The target is a neutral protease from Bacillales.

Target sequence: MTDFSSDLVYQYESGALNEAISDIFGTLAEFHDNNDPDFEIGEDIYTPNTAGDALRSMSDPTKYGDPDHYSVRYTGTSDNGGVHINSGIINKAAYLLSEGGTHYGVSVPGVGTDKMGAIFYRANTVYFTSSTNFSQARAGLVQAAKDLYGSASAEVNAVNKAFDAVGVY

Starting minibinder sequence: QHMRYLARRTLRKIFARDFVEWLAGVLGISEEELLEFAREMKRIVDEGGEEEANEAFQAFLRHMKRLARRAQ

Structure prediction before any mutation:
Amino acid sequence: MTDFSSDLVYQYESGALNEAISDIFGTLAEFHDNNDPDFEIGEDIYTPNTAGDALRSMSDPTKYGDPDHYSVRYTGTSDNGGVHINSGIINKAAYLLSEGGTHYGVSVPGVGTDKMGAIFYRANTVYFTSSTNFSQARAGLVQAAKDLYGSASAEVNAVNKAFDAVGVY
Amino acid sequence: QHMRYLARRTLRKIFARDFVEWLAGVLGISEEELLEFAREMKRIVDEGGEEEANEAFQAFLRHMKRLARRAQ
């Protein structure tokens, strides 16, 4: 069994997923505090293995050099396979799910921040594992939306459109 | 896993009562149990350094998964 590299790829993507979950969780808390919240993540505590990446944007990850589409993901081995870089792809999908928009020609109907948060937290709690990759994350988020809002819901459609928009199938 | 540290002010908001109550409702888990754990994590955030505060956040995420599994 010489070509089974999926664990390494899943590890890299699962790390980036976990980083995005932290950003999403923090952003949702800022919205519930209702103190002029946004999708910009300000100065953070120093990241132990990635000095200087304190600022991020979920609305436009490329503002701080992070990818906003799977096709431009980091594929090297630095940063544990880009966990602090490729998190931008999931952050962008979460932003689109919440606020809507057209991204690379894909129109995403927004469901609002509370529903985006509910979907992500249910998926993270019920469906994600330590090895969940981005494609599996999409599947878990779709199922979480089905659980919460029904299989034919606008919310399920919005999750699918958000992940289409960032190129994660 | 090399999780980025969240700012202490953000961590305090994560452990705030109204946000934790919302999370409990969304996850279908005991509001009382989640609030009890969140109060202890908030104490660590208020009294500890940045490393300890972010470890409290990771512990909170694990505790939410444990409570949600039990309720499901």

All structures and binding outcomes described here are computational predictions, and none has been measured.

## Candidate 1: F19Y and Q72E

Binder Phe19, in helix 2, sits against target Leu28, Ala29, His32 and Tyr121, while the binder's terminal Gln72 only grazes target Arg122. Against the target, the F19Y/Q72E variant is predicted to perform far worse than the running best, which is the starting design.

No reliable pose emerges, and both mutations are dropped. The added hydroxyl may be hard to bury in a largely nonpolar site, although Q72E could also contribute.

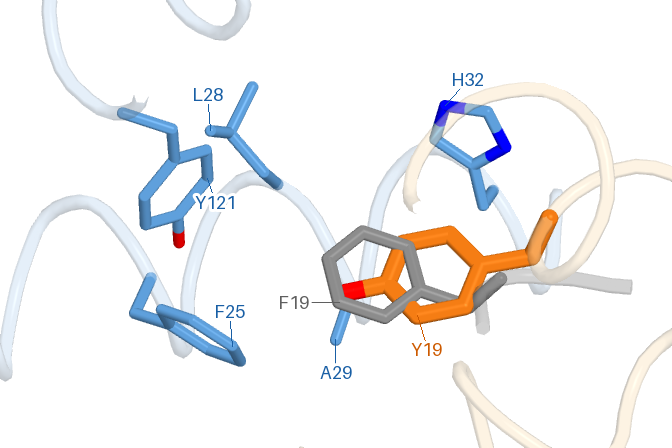
F19Y laid onto the earlier pose, with the old side chain in gray, the new in orange, and target Phe25, Leu28, Ala29, His32 and Tyr121 in blue. Throughout, dashed lines are the polar contacts of just the one model drawn; only those that persist from model to model count as bonds in the text.

## Candidate 2: F19L

F19L replaces the same ring, lying against target Leu28, Ala29, His32 and Tyr121, with a smaller aliphatic group. If it goes ahead, the running best is expected to remain by far the better binder.

The variant cannot be placed with confidence and is discarded. Since leucine is also hydrophobic, the site probably depends on the size and flat shape of the ring.

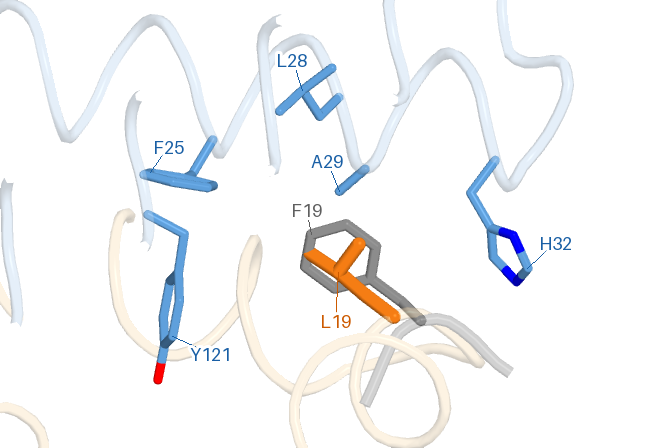
F19L among target Phe25, Leu28, Ala29, His32 and Tyr121.

## Candidate 3: H2P and F19H

H2P alters a binder loop residue that brushes target Glu19, Asn49 and His84, and F19H changes the ring beside target Leu28 and Tyr121. Following these mutations, the modelled complex shows severely impaired binding.

There is no dependable pose, and neither is kept. Histidine is flat, but may be too small and polar to replace phenylalanine. Its effect cannot be separated from that of the proline.

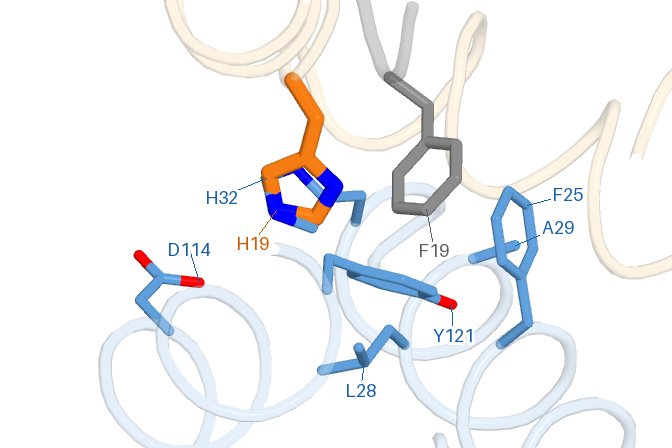
F19H laid onto the earlier pose, near target Leu28, Ala29, His32, Asp114 and Tyr121.

## Candidate 4: R9A

Binder Arg9, in helix 1, forms a salt bridge with target Glu30. By prediction, R9A makes the binder neither tighter nor looser than the running best.

Ala9 has no steady partner, and binder Arg4 loses its packing against target Glu19. The bridge may be dispensable because binder Thr10 and Lys13 also engage Glu30. With no gain, the mutation is not adopted.

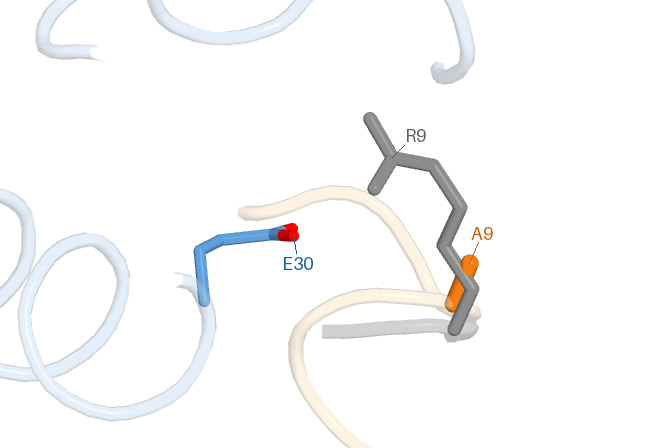
R9A beside target Glu30.

## Candidate 5: F19Y and V26M

F19Y, at the ring contacting target His32 and Tyr121, is now paired with V26M, at a helix 2 residue resting on target Ala118. Against the target, this variant is computed to perform far worse than the running best.

It has no trustworthy pose and is set aside. Both candidates containing Tyr19 fare badly, which casts suspicion on the hydroxyl, though neither tests it alone.

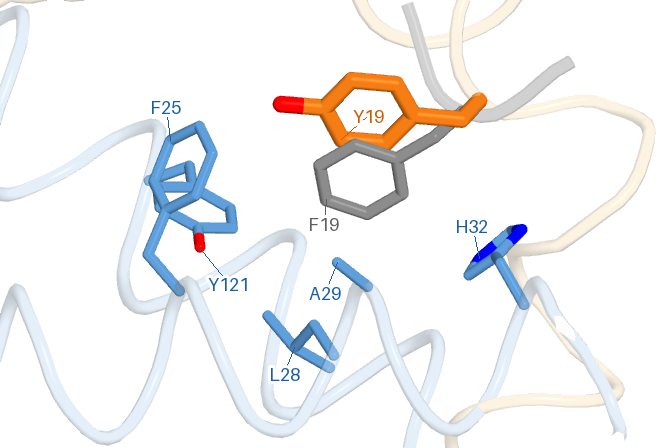
F19Y laid onto the earlier pose, with target Phe25, Leu28, Ala29, His32 and Tyr121.

## Candidate 6: A7L and L61I

Binder Ala7, in the N-terminal loop, skims target Asp44 and Ile45, and Leu61, in helix 4, leans on target Phe25. If A7L and L61I go ahead, the running best is predicted to be much the better binder.

No pose is reliable enough to show why, and both are rejected. Leucine might crowd the target loop, or β-branched isoleucine might fit poorly in the binder helix.

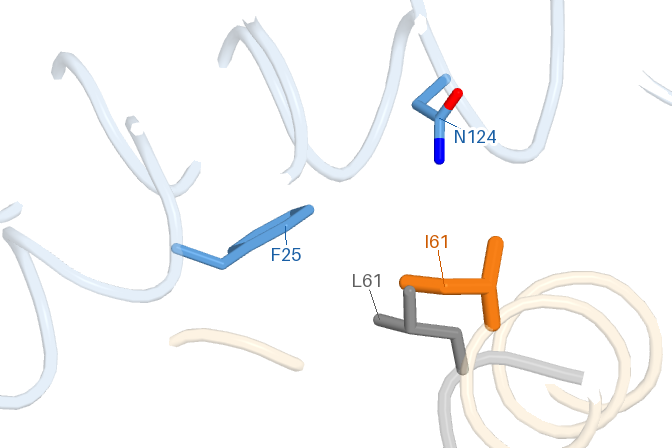
L61I near target Phe25 and Asn124.

## Candidate 7: W22D and L23V

In binder helix 2, Trp22 spreads across target His32, Asp114, Gly117 and Tyr121, and Leu23 also meets Tyr121. Following W22D and L23V, the complex shows greatly impaired predicted binding.

The binder finds no convincing placement, so the pair is dropped. Both mutations remove nonpolar surface, and the new carboxylate could also be repelled by target Asp114.

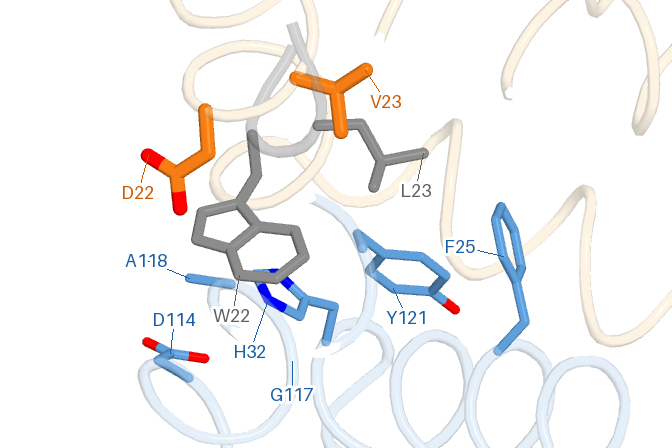
W22D and L23V laid onto the earlier pose, facing target His32, Asp114, Gly117 and Tyr121.

## Candidate 8: A7G and T10D

Binder Ala7 lies at the edge of target Asp44 and Ile45. Thr10, in binder helix 1, covers target Gly26 and hydrogen-bonds to Glu30. A7G with T10D is expected to give a looser binder than the running best.

Gly7 just reaches target Ile45, and Asp10 lies near the like charge of target Asp44. Binder Arg4 and Lys13 lose some packing, while Arg9 and Ile14 gain some. Repulsion and the lost hydrogen bond are plausible causes, as is glycine's flexibility. Neither mutation is kept.

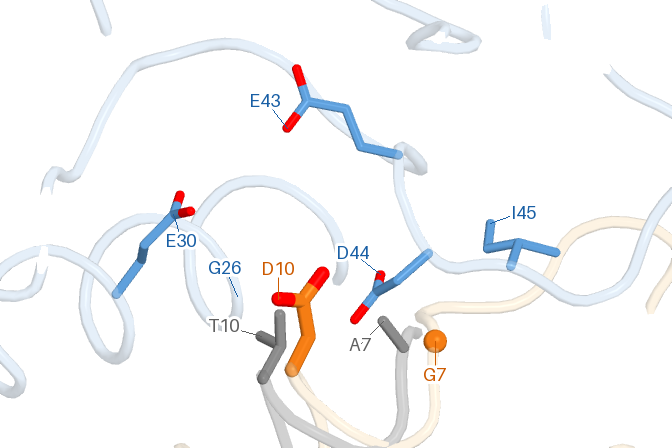
T10D and A7G with target Gly26, Glu30, Glu43, Asp44 and Ile45.

## Candidate 9: W22N and L23Y

Here W22N and L23Y are examined, at the neighboring binder residues that share target Tyr121. Predicted binding is sharply diminished by them.

The variant lacks a credible pose and is discarded. Asparagine is neutral, so repulsion cannot explain both results at position 22. Loss of the broad indole ring could, but Leu23 also changes each time.

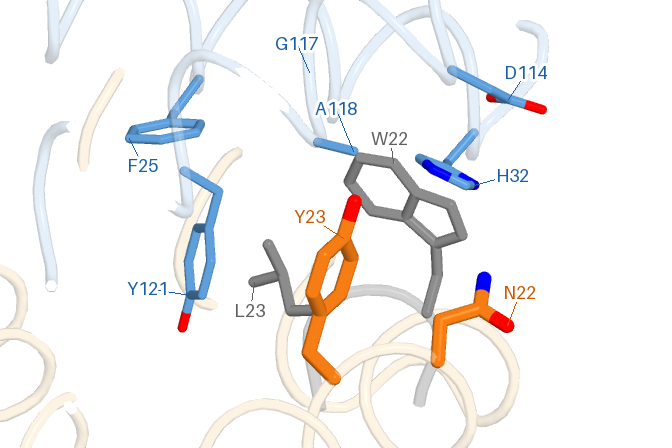
W22N and L23Y facing target His32, Asp114, Gly117 and Tyr121.

## Candidate 10: M3Y and Y5L

In the binder's N-terminal loop, Met3 contacts target Asn18, and Tyr5 contacts target Ile45 and Pro48. Against the target, the M3Y/Y5L variant is predicted to perform on par with the running best.

Tyr3 now meets target Glu19, which binder Arg4 no longer packs against. Leu5 makes no lasting contact, and binder Met64 gains one with target Thr125. These changes may offset each other or simply matter little. The starting design stays.

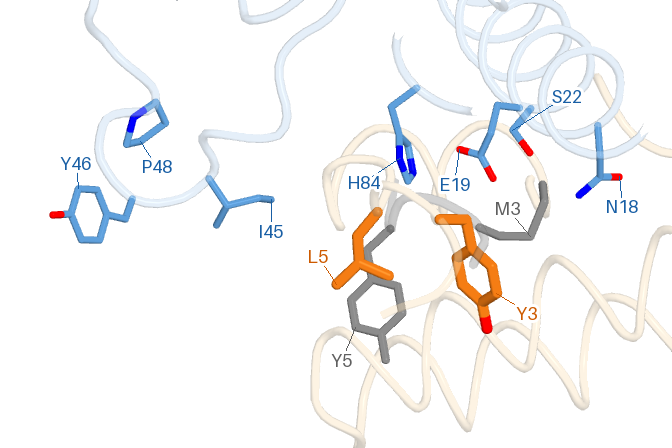
M3Y and Y5L with target Asn18, Glu19, Ile45 and Pro48.

## Candidate 11: A68V

Binder Ala68, in helix 4, scarcely reaches target Thr125. If A68V goes ahead, the running best is predicted to be outperformed as a binder.

Val68 settles against Thr125, although binder Arg4 loses its packing with target Glu19. The two added methyl groups probably fill a gap at the edge of the interface. A68V is carried forward.

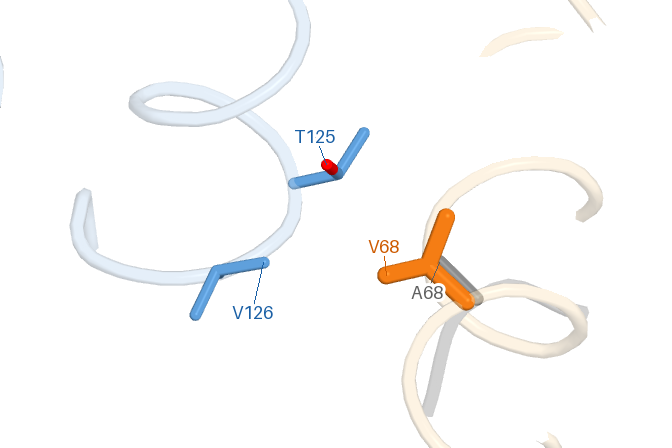
A68V beside target Thr125 and Val126.

## Candidate 12: L6S

In the new running best, binder loop residue Leu6 rests on target Ser22. Following L6S, the modelled complex shows impaired binding.

Ser6 holds no steady contact, and the binder shifts on the target. Leucine's nonpolar bulk seems to help seat the loop, and Leu6 is retained.

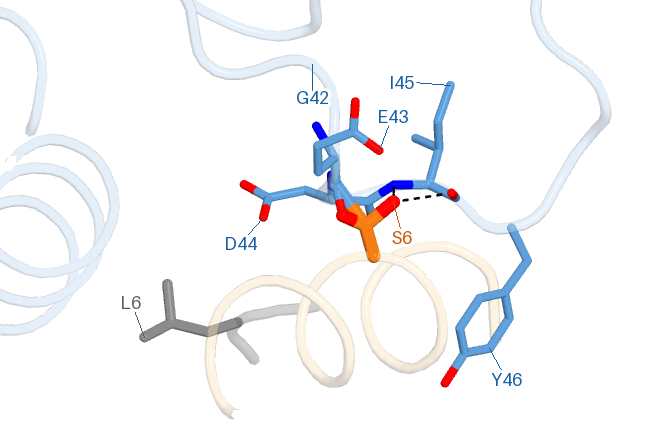
L6S with the old binder laid onto the new pose, near target Gly42 through Tyr46.

## Candidate 13: E50M and M64L

In helix 4 of the running best, Glu50 grazes target Ile45 and Tyr46, and Met64 lightly touches target Phe25 and Thr125. E50M with M64L is predicted to make the binder tighter.

Met50 lies against target Tyr46, and Leu64 against Phe25 and Thr125. Binder Arg4 gains packing and a hydrogen bond to the backbone of target Asp53, and binder Phe19 reaches target Phe25. Fuller nonpolar contact is the likely reason, though neither mutation can be credited alone. Both are carried forward.

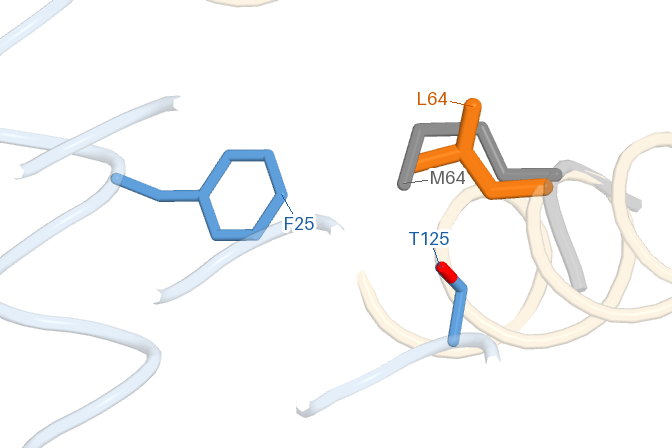
M64L with target Phe25 and Thr125.

## Candidate 14: D18S and L61N

Here D18S and L61N are examined. Binder Asp18, in helix 2, has no regular target partner, while Leu61 lies against target Phe25. Computed binding is enhanced by the pair.

Ser18 makes a backbone hydrogen bond with target His32, Asn61 only brushes Phe25, and binder Leu64 gains contact with target Tyr121. Binder Arg4 lets go of target Asp53, and binder Ile14 of target Phe25. The new bond and repacking may outweigh these losses, but Asn61 could be either helpful or merely tolerated. Both join the running best.

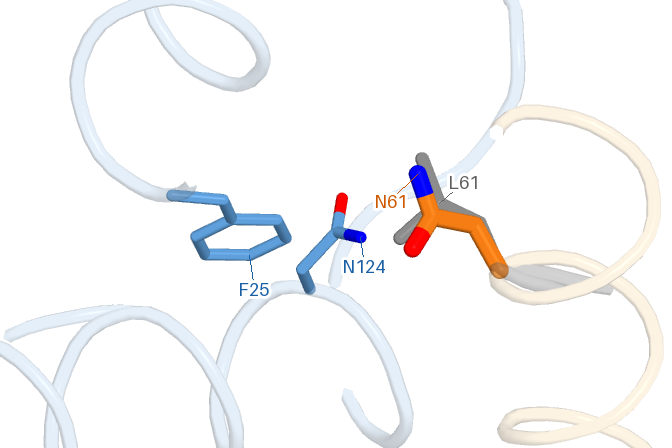
L61N near target Phe25 and Asn124.

## Candidate 15: K13V and S18T

Binder Lys13, in helix 1, lies along target Ala29 and forms salt bridges with Glu30 and Asp33, and binder Ser18 hydrogen-bonds to target His32. Against the target, the K13V/S18T variant is predicted to perform far worse than the running best.

No secure pose results, and both are dropped. Valine cannot pair with the two carboxylates, which may explain the loss, although threonine's branching could also disturb helix 2.

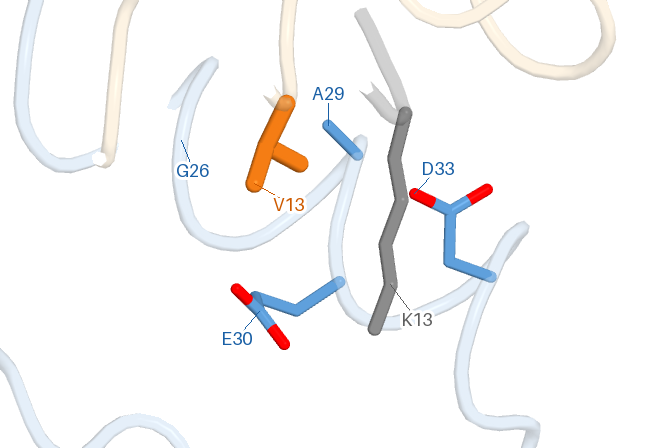
K13V facing target Gly26, Ala29, Glu30 and Asp33.

## Candidate 16: A7S

Binder Ala7 makes only glancing contact with target Asp44. If A7S goes ahead, the running best is expected to remain the better binder.

Ser7 touches Asp44 just as lightly, so the contacts do not explain the difference. Ala7 stays.

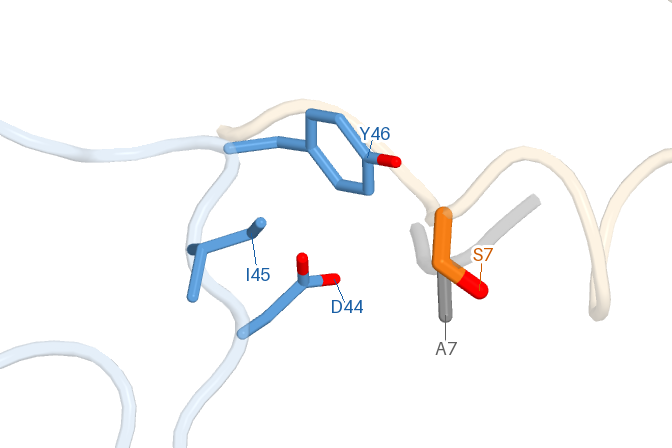
A7S near target Asp44, Ile45 and Tyr46.

## The resulting design

The best design overall is candidate 14, which carries D18S, E50M, L61N, M64L and A68V. Its interface is modelled with confidence, and it is predicted to bind far better than the starting design.

Final sequence: QHMRYLARRTLRKIFARSFVEWLAGVLGISEEELLEFAREMKRIVDEGGMEEANEAFQAFNRHLKRLVRRAQ

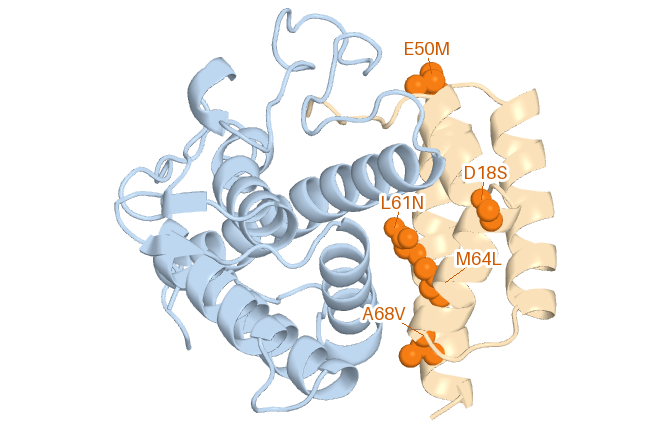
The final complex, with the target in pale blue, the binder in pale orange, and side chains that differ from the start as orange spheres.

The predictions favor an aromatic core on binder helix 2, with Phe19 against target Leu28, Ala29, His32 and Tyr121, supported by Trp22 and Leu23. On helix 1, they favor side chains that complement target Glu30 and Asp33: a hydrogen-bond donor at position 10 and a long cation at 13, while Arg9 is dispensable. The evidence for positions 10, 13, 22 and 23 comes only from paired mutations.

Around this core, the predictions favor nonpolar side chains that reach the target surface. Binder Leu6 on target Ser22 and Val68 on target Thr125 are each supported by a single mutation. Binder Met50 and Leu64 are favored as a pair, as are Ser18 and Asn61, so position 61 need not be hydrophobic.

The changes to avoid, by prediction, are shrinking the core aromatics or making them more polar, placing an acid at binder position 10, removing the charge at 13, and putting serine at 6. Alanine remains the safest choice at binder position 7, where every replacement tried belongs to a poorer candidate.